Substitutions in an antibody Fv designed against FlgN

The target was the flagellar protein FlgN from Guyparkeria, or possibly one domain of it: MTDVSSIEASIEELDGLALSLDQIASRIEAGDQDETLSEMAEGLDQAEAQIAELVVEAESRQQLGDPRLVALKSDWLNRFERFFGLVERARRQLNGEAELRLSRHRASDAYLKNQVS

The starting binder was an antibody Fv with these VH and VL sequences: VH: DVQLQESGPSLVKPSQTLSLTCSVTGDSITSNSWSWIRKFPGNRLEYMGYVFSSGRTYYNPSLKSRISITRDTSKNQYYLDLNSVTTEDTATYYCANRSAQYWGQGTLVTVSA VL: DIVLTQSPATLSVTPGNSVSLSCRASQSVGRFLHWYQQKSHESPRLLIKFASTLASGIPSRFSGSGSGTDFTLSINSVETEDFGMYFCQQSPFPPRTFGGGTKLEIK

Folding the sequences together gives this model.
Amino acid sequence: MTDVSSIEASIEELDGLALSLDQIASRIEAGDQDETLSEMAEGLDQAEAQIAELVVEAESRQQLGDPRLVALKSDWLNRFERFFGLVERARRQLNGEAELRLSRHRASDAYLKNQVS
Amino acid sequence: DVQLQESGPSLVKPSQTLSLTCSVTGDSITSNSWSWIRKFPGNRLEYMGYVFSSGRTYYNPSLKSRISITRDTSKNQYYLDLNSVTTEDTATYYCANRSAQYWGQGTLVTVSA
Amino acid sequence: DIVLTQSPATLSVTPGNSVSLSCRASQSVGRFLHWYQQKSHESPRLLIKFASTLASGIPSRFSGSGSGTDFTLSINSVETEDFGMYFCQQSPFPPRTFGGGTKLEIK
Repeated sequence: MTDVSSIEASIEELDGLALSLDQIASRIEAGDQDETLSEMAEGLDQAEAQIAELVVEAESRQQLGDPRLVALKSDWLNRFERFFGLVERARRQLNGEAELRLSRHRASDAYLKNQVS
Repeated sequence: DVQLQESGPSLVKPSQTLSLTCSVTGDSITSNSWSWIRKFPGNRLEYMGYVFSSGRTYYNPSLKSRISITRDTSKNQYYLDLNSVTTEDTATYYCANRSAQYWGQGTLVTVSA
Repeated sequence: DIVLTQSPATLSVTPGNSVSLSCRASQSVGRFLHWYQQKSHESPRLLIKFASTLASGIPSRFSGSGSGTDFTLSINSVETEDFGMYFCQQSPFPPRTFGGGTKLEIK
């Protein structure tokens, strides 16, 4: 029989994930983008899944009112807002750069086509 | 590529147990969380419950005394059992993964004498 | 339970025009709000996750916005393939719930 009288281990796992996402966020802010955006998106999906399971666990143990769970839910609502905002802004910047490259590519193609061989 | 397919009876009599199977291909049943969702006549969707990758289950309180969701890892399948059905349980039943990006085709189950 | 109220119940639109669909939550769900499309005789299809993130394979004419209790799904230049039902859904706070849906139909 496993002693599962506490949600503390699940809370600690989510705290660890939050630290990992903070590190990924710092890399995105520093301009390191393509794979770090994917890492952030995957981490946010994982966090949502772990929060869902933690809430179910807490309900089964009659711990929905535990102050640690209440604080965790509030903290993660704020994190989701911040991290998704960061990802959306970074993705818009990448799209803008891609449009610039396509414009330069189209101009380069026009130049090459106009050259007499 | 993840695919889900519901199977089971299309007609069940009142007071009987409705039993459905979801067969999953392209993913291991233990690598994800899996759900049952139903759509009533009139387009109302109800989230019935799910089984987490850990094996822990959640059931909608409206169904808690009547519902069971189980899985068989050797067959890569998960199951819905809904006891003591009434005509109000007539609906299209879907299996889906937790993120609900992958859905089965749905199976209409009619509860009728 | 968190109740999701969608409006309008039915929205008639001529193809090429743009529309917005509303979903209001009875309590804050932060960004834990997702949008689904269901066409006749098909299974639901995820369009938007976490309020504004476009799901894989979904055309860019779809977009989502909002946080907390008020959410909007926007379709820029509606195409004939877009007609059908649209549902919002909150997670992960159990029980997970769906909105009542908005029917998008041809005008």

The site lay on helices of the target and combined acidic residues (Asp45, Glu48, Glu53, Glu57 and Glu81) with nonpolar surface around Ala52, Val56, Leu77, Phe80 and Phe84. In the starting complex, VH CDR-H2 covered target Ala52 to Glu57, VH Arg98 and VL Arg96 formed salt bridges with target Glu48, and VL CDR-L1 and CDR-L2 faced target Phe80 and Phe84. Residues are numbered sequentially along each chain, and binder residues are marked VH or VL. All structures and outcomes were computed predictions, untested by experiment. Each variant was built on and compared with the template, meaning the best design up to that point.

With VL R31N, predicted binding came out weaker than for the template. VL Arg31, in CDR-L1, had lain against target Glu81 and Phe84, and the asparagine variant gave no reliable pose. Asparagine is shorter and uncharged, so it may have been unable to replace those contacts, although there was no dependable structure to show this. The starting design remained the template.

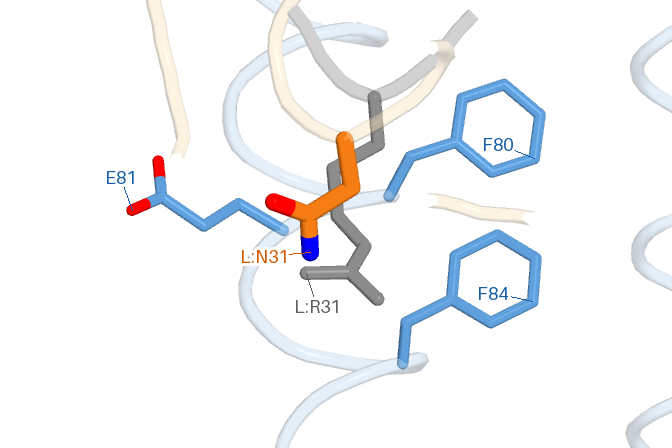
VL R31N is shown near target Phe80, Glu81 and Phe84, with the old side chain in gray, the new one in orange and target residues in blue. In every panel, a dashed line is a polar contact in that particular model; the text follows the consensus of the predictions, so the two can differ.

Against the target, VL S52W made for a worse predicted binder. VL Ser52, in CDR-L2, had only grazed target Glu88, and with tryptophan the Fv could not be placed with confidence. The large indole ring may have been hard to accommodate in this setting. The substitution was dropped.

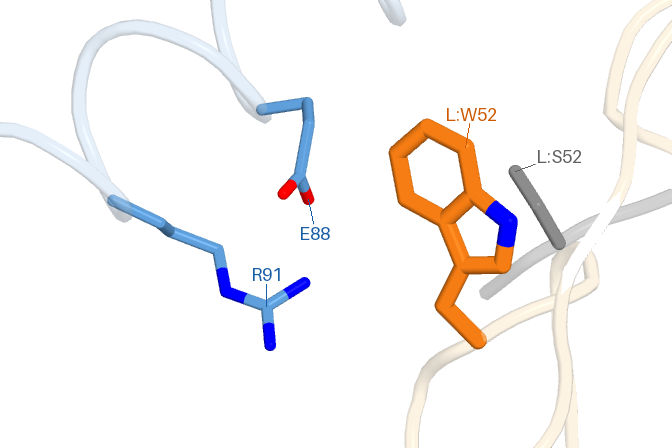
VL S52W is shown beside target Glu88 and Arg91.

Versus the template, the VH R98Y variant was predicted to be much the stronger binder. VH Arg98, in CDR-H3, had paired with target Glu48 and touched Ala49, whereas tyrosine packed against Glu48, Ala49 and Ala52. The pose shifted, so that VH Ser99 hydrogen-bonded to target Asp45 and VL Lys49 formed a salt bridge with Glu48, while VL Ser67 lost its hydrogen bond to Glu81. Alanines leave a shallow nonpolar patch on a helix, which probably suited a flat ring better than a flexible, charged side chain, and Glu48 still had a positive partner. This variant became the template.

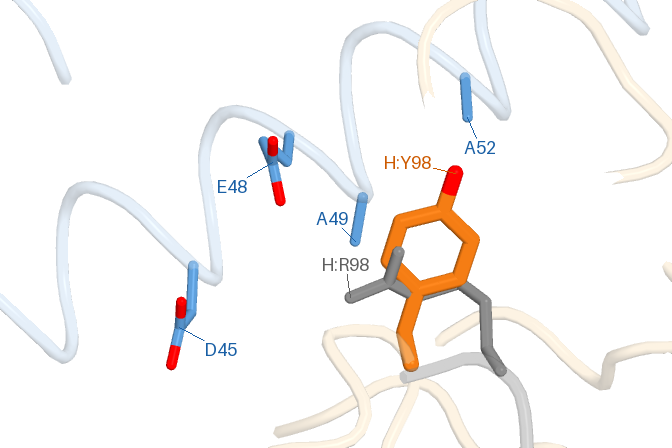
VH R98Y is shown with target Asp45, Glu48, Ala49 and Ala52.

Relative to this new template, VL R31N made the Fv a poorer predicted binder of the target. VL Arg31 had now formed a salt bridge with target Glu81, which asparagine replaced with a hydrogen bond. VL Phe50 also lost contact with Glu81, and VH Ser99 no longer packed against Asp45. A salt bridge gained between VL Arg96 and target Glu48 apparently did not make up for these losses, and arginine was retained.

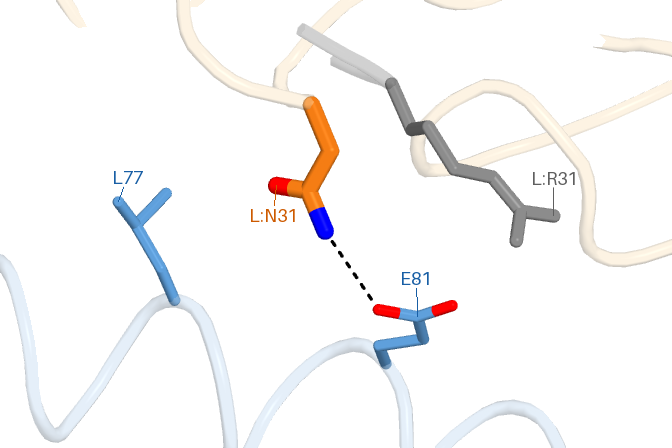
VL R31N is shown with target Leu77 and Glu81.

For VL P95L, the prediction pointed to a gain in affinity. Neither proline nor leucine at this CDR-L3 position made lasting contact with the target, but the adjacent VL Arg96 gained a salt bridge with target Glu48. Proline restricts the backbone, and its removal may have let the loop settle more favorably. The same bridge had appeared in the preceding variant, however, so the contacts explained the result only in part. VL P95L was carried forward with VH R98Y.

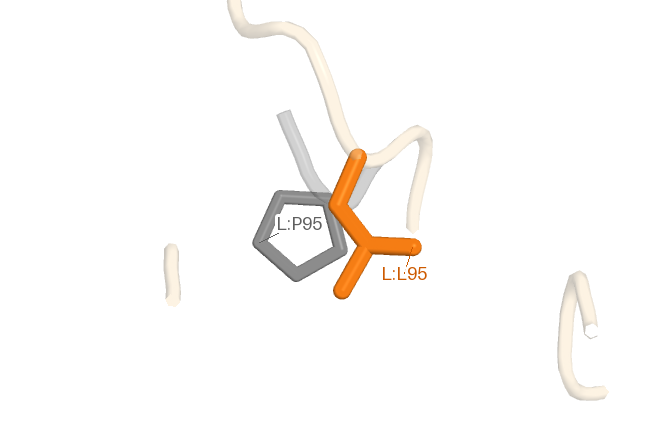
VL P95L is shown with no target residue close enough to be drawn.

For the VH S33V + VH S53T + VH R56G + VL F50R variant, predicted affinity fell sharply relative to the template. VH Val33 packed against target Ala49, and VH Thr53, like the serine before it, scarcely reached Glu53. Glycine at VH 56 removed a salt bridge with target Glu57, along with a possible repulsion from Arg61. VL Phe50 had rested against target Phe80, Glu81 and Phe84, of which arginine kept only Phe84. Losing the ion pair and the aromatic packing were both plausible causes, but their effects could not be separated. None of the substitutions was kept.

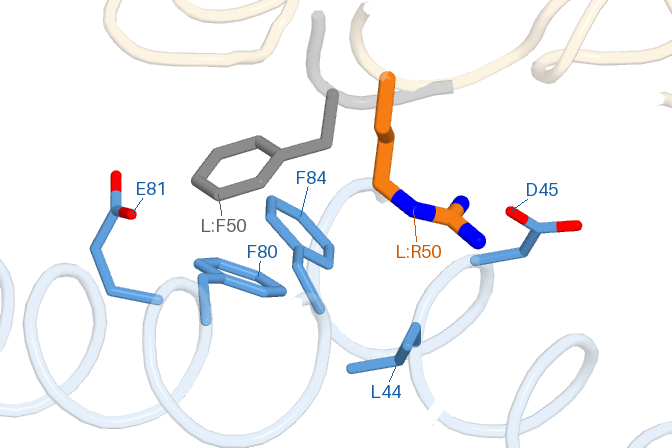
VL F50R is shown with target Leu44, Asp45, Phe80, Glu81 and Phe84.

With VL R31N on the template containing VL P95L, predicted binding came out far weaker. The salt bridge to target Glu81 again became a hydrogen bond, and this time the pose shifted. VL Lys49 lost its salt bridge with target Asp45, and VH Arg56 no longer packed against Glu57. Such distant losses suggested that VL Arg31 helped hold the whole Fv in this orientation. The template was unchanged.

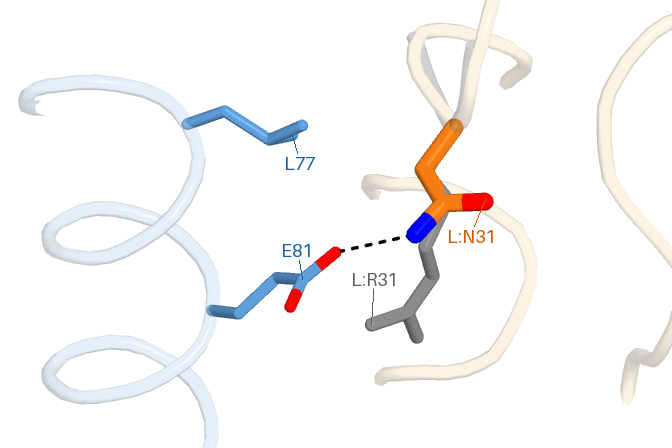
VL R31N is shown near target Leu77 and Glu81, with the old binder laid onto the new pose.

Against the target, VL R31H made for a much worse predicted binder. Histidine packed against target Glu81 and hydrogen-bonded to it, but the salt bridge was gone. VL Phe50 lost contact with Glu81, and VL Thr53 lost both its hydrogen bond to the backbone of target Phe84 and its packing against Val87. Histidine is mostly neutral at physiological pH, so this pose seemed to favor the charge and reach of arginine, which stayed.

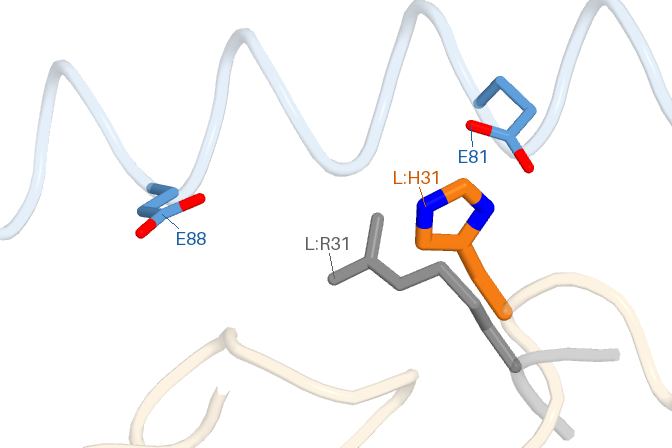
VL R31H is shown with target Glu81 and Glu88.

Versus the template, the VH F52L + VH S53K + VH Y58F + VH Y102L variant was predicted to be by far the weaker binder. VH Leu52 preserved the phenylalanine's contacts with target Ala52, Glu53 and Val56, and VH Lys53 made a backbone hydrogen bond with Glu53. VH Phe58, however, lost the tyrosine's contact with target Val56, and VH Leu102 could not reproduce a hydrogen bond to Glu42. The pose shifted, and VH Tyr98 and VH Ser99 lost interactions with target Glu48 and Asp45, respectively. The disturbance of CDR-H3 may have mattered, but no single substitution could be blamed, and all were discarded.

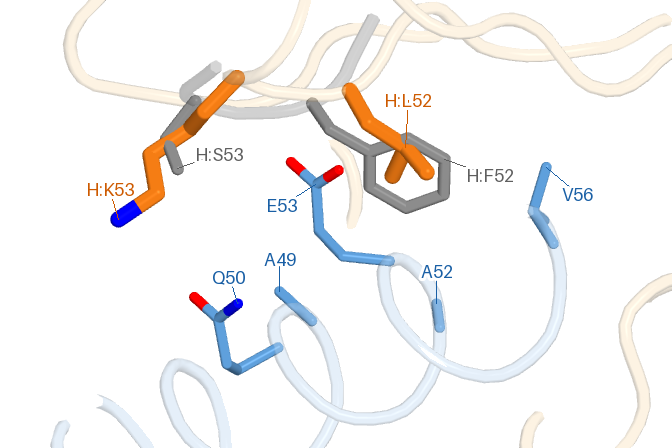
VH F52L and VH S53K are shown with target Ala49, Gln50, Ala52, Glu53 and Val56.

Relative to the template, VL G30I made the Fv a poorer predicted binder. VL Gly30, in CDR-L1, had made no consistent contact, whereas isoleucine reached target Leu77. In the shifted pose, VL Arg31 exchanged its salt bridge with target Glu81 for one with Glu88, and VH Tyr98 no longer packed against Glu48 or Ala52. The new hydrophobic contact apparently did not repay this rearrangement, and the template stood.

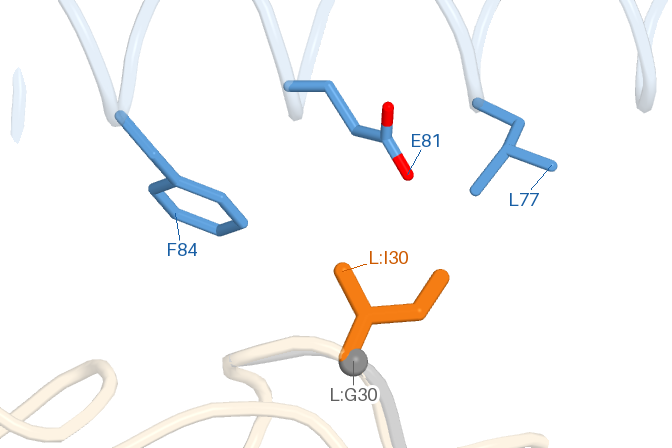
VL G30I is shown near target Leu77, Glu81 and Phe84, with the old binder laid onto the new pose.

For VH S99G, the prediction indicated a loss in affinity. VH Ser99, in CDR-H3, had packed against target Asp45 and hydrogen-bonded to it, while glycine made only marginal contact. VH Arg56 also lost its packing against target Glu57. A hydroxyl is a good partner for a carboxylate, and removing it, perhaps while loosening the loop, probably accounted for the result. Serine was retained.

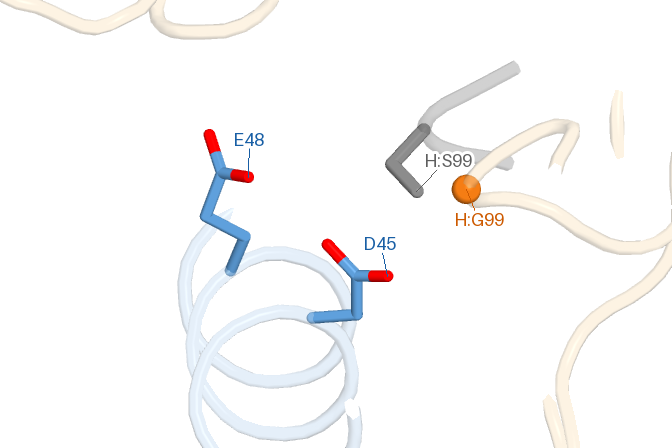
VH S99G is shown with target Asp45 and Glu48.

For the VH Y58W + VL G30I + VL R31N + VL S52W variant, predicted affinity rose relative to the template. The pose shifted, and VL Ile30 packed against target Glu81 and Phe84. VL Asn31, in place of the arginine's salt bridge to Glu81, lay against Phe84 and hydrogen-bonded to Glu88. VL Trp52 replaced the serine's hydrogen bond to target Glu88 with packing against Glu88 and Arg91, whose aliphatic stems can support an indole ring. VH Trp58 lost the tyrosine's contact with target Val56, but VH Arg56 now touched that residue, and VH Ser53 and VH Ser54 gained hydrogen bonds to Glu53. Among the losses were the contact of VH Tyr98 with target Ala52 and the salt bridge of VL Lys49 with Glu48.

Each of these VL substitutions had been unfavorable alone on earlier templates. Together they may have supported a different fit, with isoleucine covering target Glu81 and asparagine meeting Glu88. VH Y58W was never tested alone, so the credit belonged to the set, which was carried forward whole.

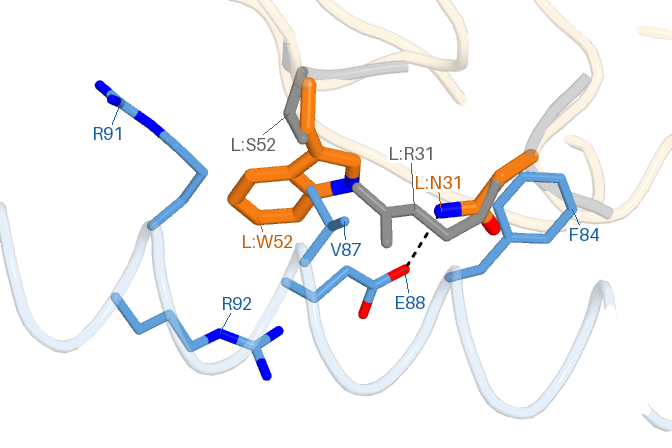
VL S52W and VL R31N are shown with target Phe84, Val87, Glu88, Arg91 and Arg92, with the old binder laid onto the new pose.

With VL F32T, predicted binding came out much weaker than for the new template. VL Phe32, in CDR-L1, had spanned target Phe80 and Phe84, but threonine reached only Phe84. The pose shifted, VL Ile30 left Phe84, and VL Asn31 lost its hydrogen bond to Glu88. A small polar side chain was probably unable to fill the ring's place in this aromatic cluster or to keep its neighbors positioned. Phenylalanine was kept.

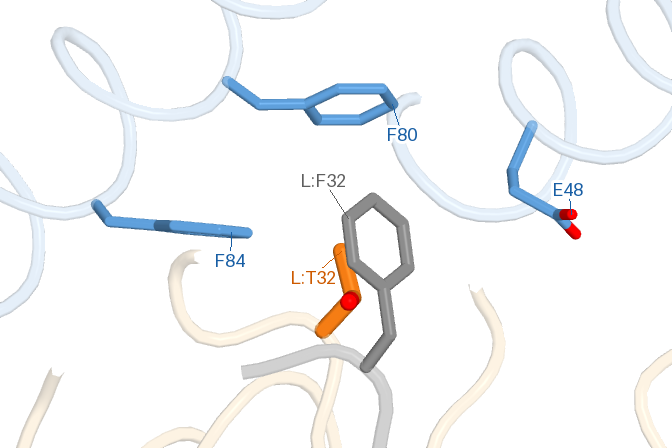
VL F32T is shown with target Glu48, Phe80 and Phe84.

Against the target, VH F52E + VH Y98S + VH S99Y + VL F32N made for a far worse predicted binder, and no reliable pose emerged. The variant removed the rings of VH Phe52 from target Ala52, Glu53 and Val56, of VH Tyr98 from Glu48 and Ala49, and of VL Phe32 from Phe80 and Phe84. It also introduced a negative charge near target Glu53 and a bulky residue where VH Ser99 now only brushed Asp45. Any of these changes could have contributed, and none was adopted.

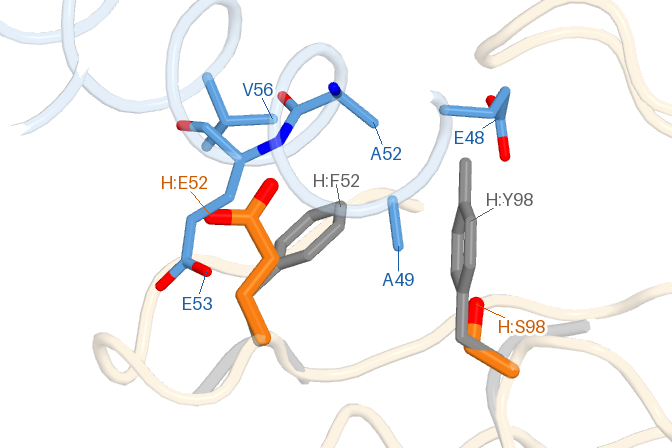
VH F52E and VH Y98S are shown near target Glu48, Ala49, Ala52, Glu53 and Val56, with the variant laid onto the earlier design's pose.

Versus the template, the VH S33V variant was predicted to be about as good a binder. Serine and valine at this CDR-H1 position both made only glancing contact with target Glu53, which probably explained why the change mattered so little. The template was retained.

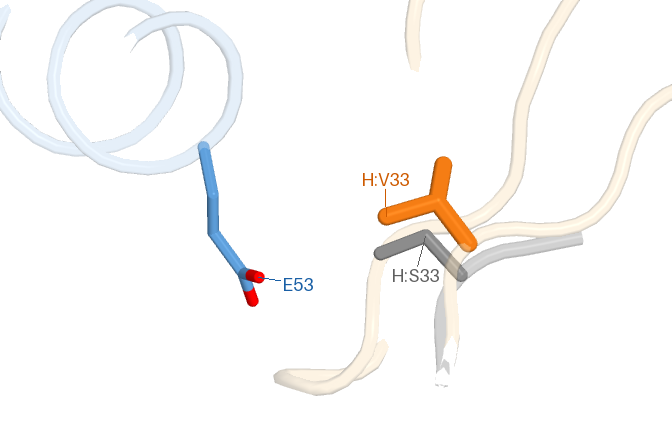
VH S33V is shown beside target Glu53.

The best design overall therefore carried VH Y58W + VH R98Y + VL G30I + VL R31N + VL S52W + VL P95L. It was predicted to bind far better than the starting Fv, and its interface was modelled with confidence. Its sequences were: VH: DVQLQESGPSLVKPSQTLSLTCSVTGDSITSNSWSWIRKFPGNRLEYMGYVFSSGRTWYNPSLKSRISITRDTSKNQYYLDLNSVTTEDTATYYCANYSAQYWGQGTLVTVSA VL: DIVLTQSPATLSVTPGNSVSLSCRASQSVINFLHWYQQKSHESPRLLIKFAWTLASGIPSRFSGSGSGTDFTLSINSVETEDFGMYFCQQSPFPLRTFGGGTKLEIK

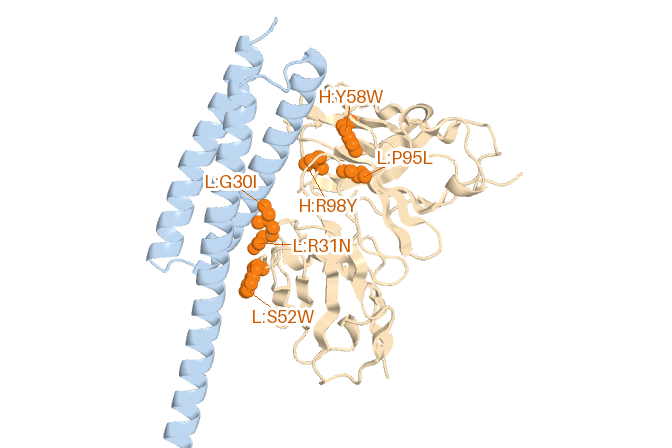
The whole final complex is shown with the target in pale blue, the binder in pale orange and the side chains that differ from the start as orange spheres.

Taken together, the predictions favored aromatic side chains on the target's nonpolar patches. The best evidence was for tyrosine at VH 98, over target Glu48 and Ala49, and phenylalanine at VL 32, against Phe80 and Phe84. VH Phe52 covered target Ala52 and Val56, and VL Phe50 covered Ala41, Leu44 and Phe84, although neither was varied alone. The target's acidic residues were met by positive charges or hydrogen-bond donors: Asp45 by VL Lys49, Glu48 by VL Arg96, Glu57 by VH Arg56, and Glu53 by VH Ser53 and VH Ser54. Leucine was preferred to proline at VL 95, apparently for an indirect reason.

Near target Glu81, Phe84 and Glu88, the preference depended on context. Arginine was favored at VL 31 whenever that position was changed alone, while VL Ile30, VL Asn31 and VL Trp52 were favored only as a group that included VH Trp58. The predictions argued against introducing those VL residues singly, against glycine at VH 99 where serine bonded to target Asp45, and against trading the central aromatic rings for small polar or charged side chains.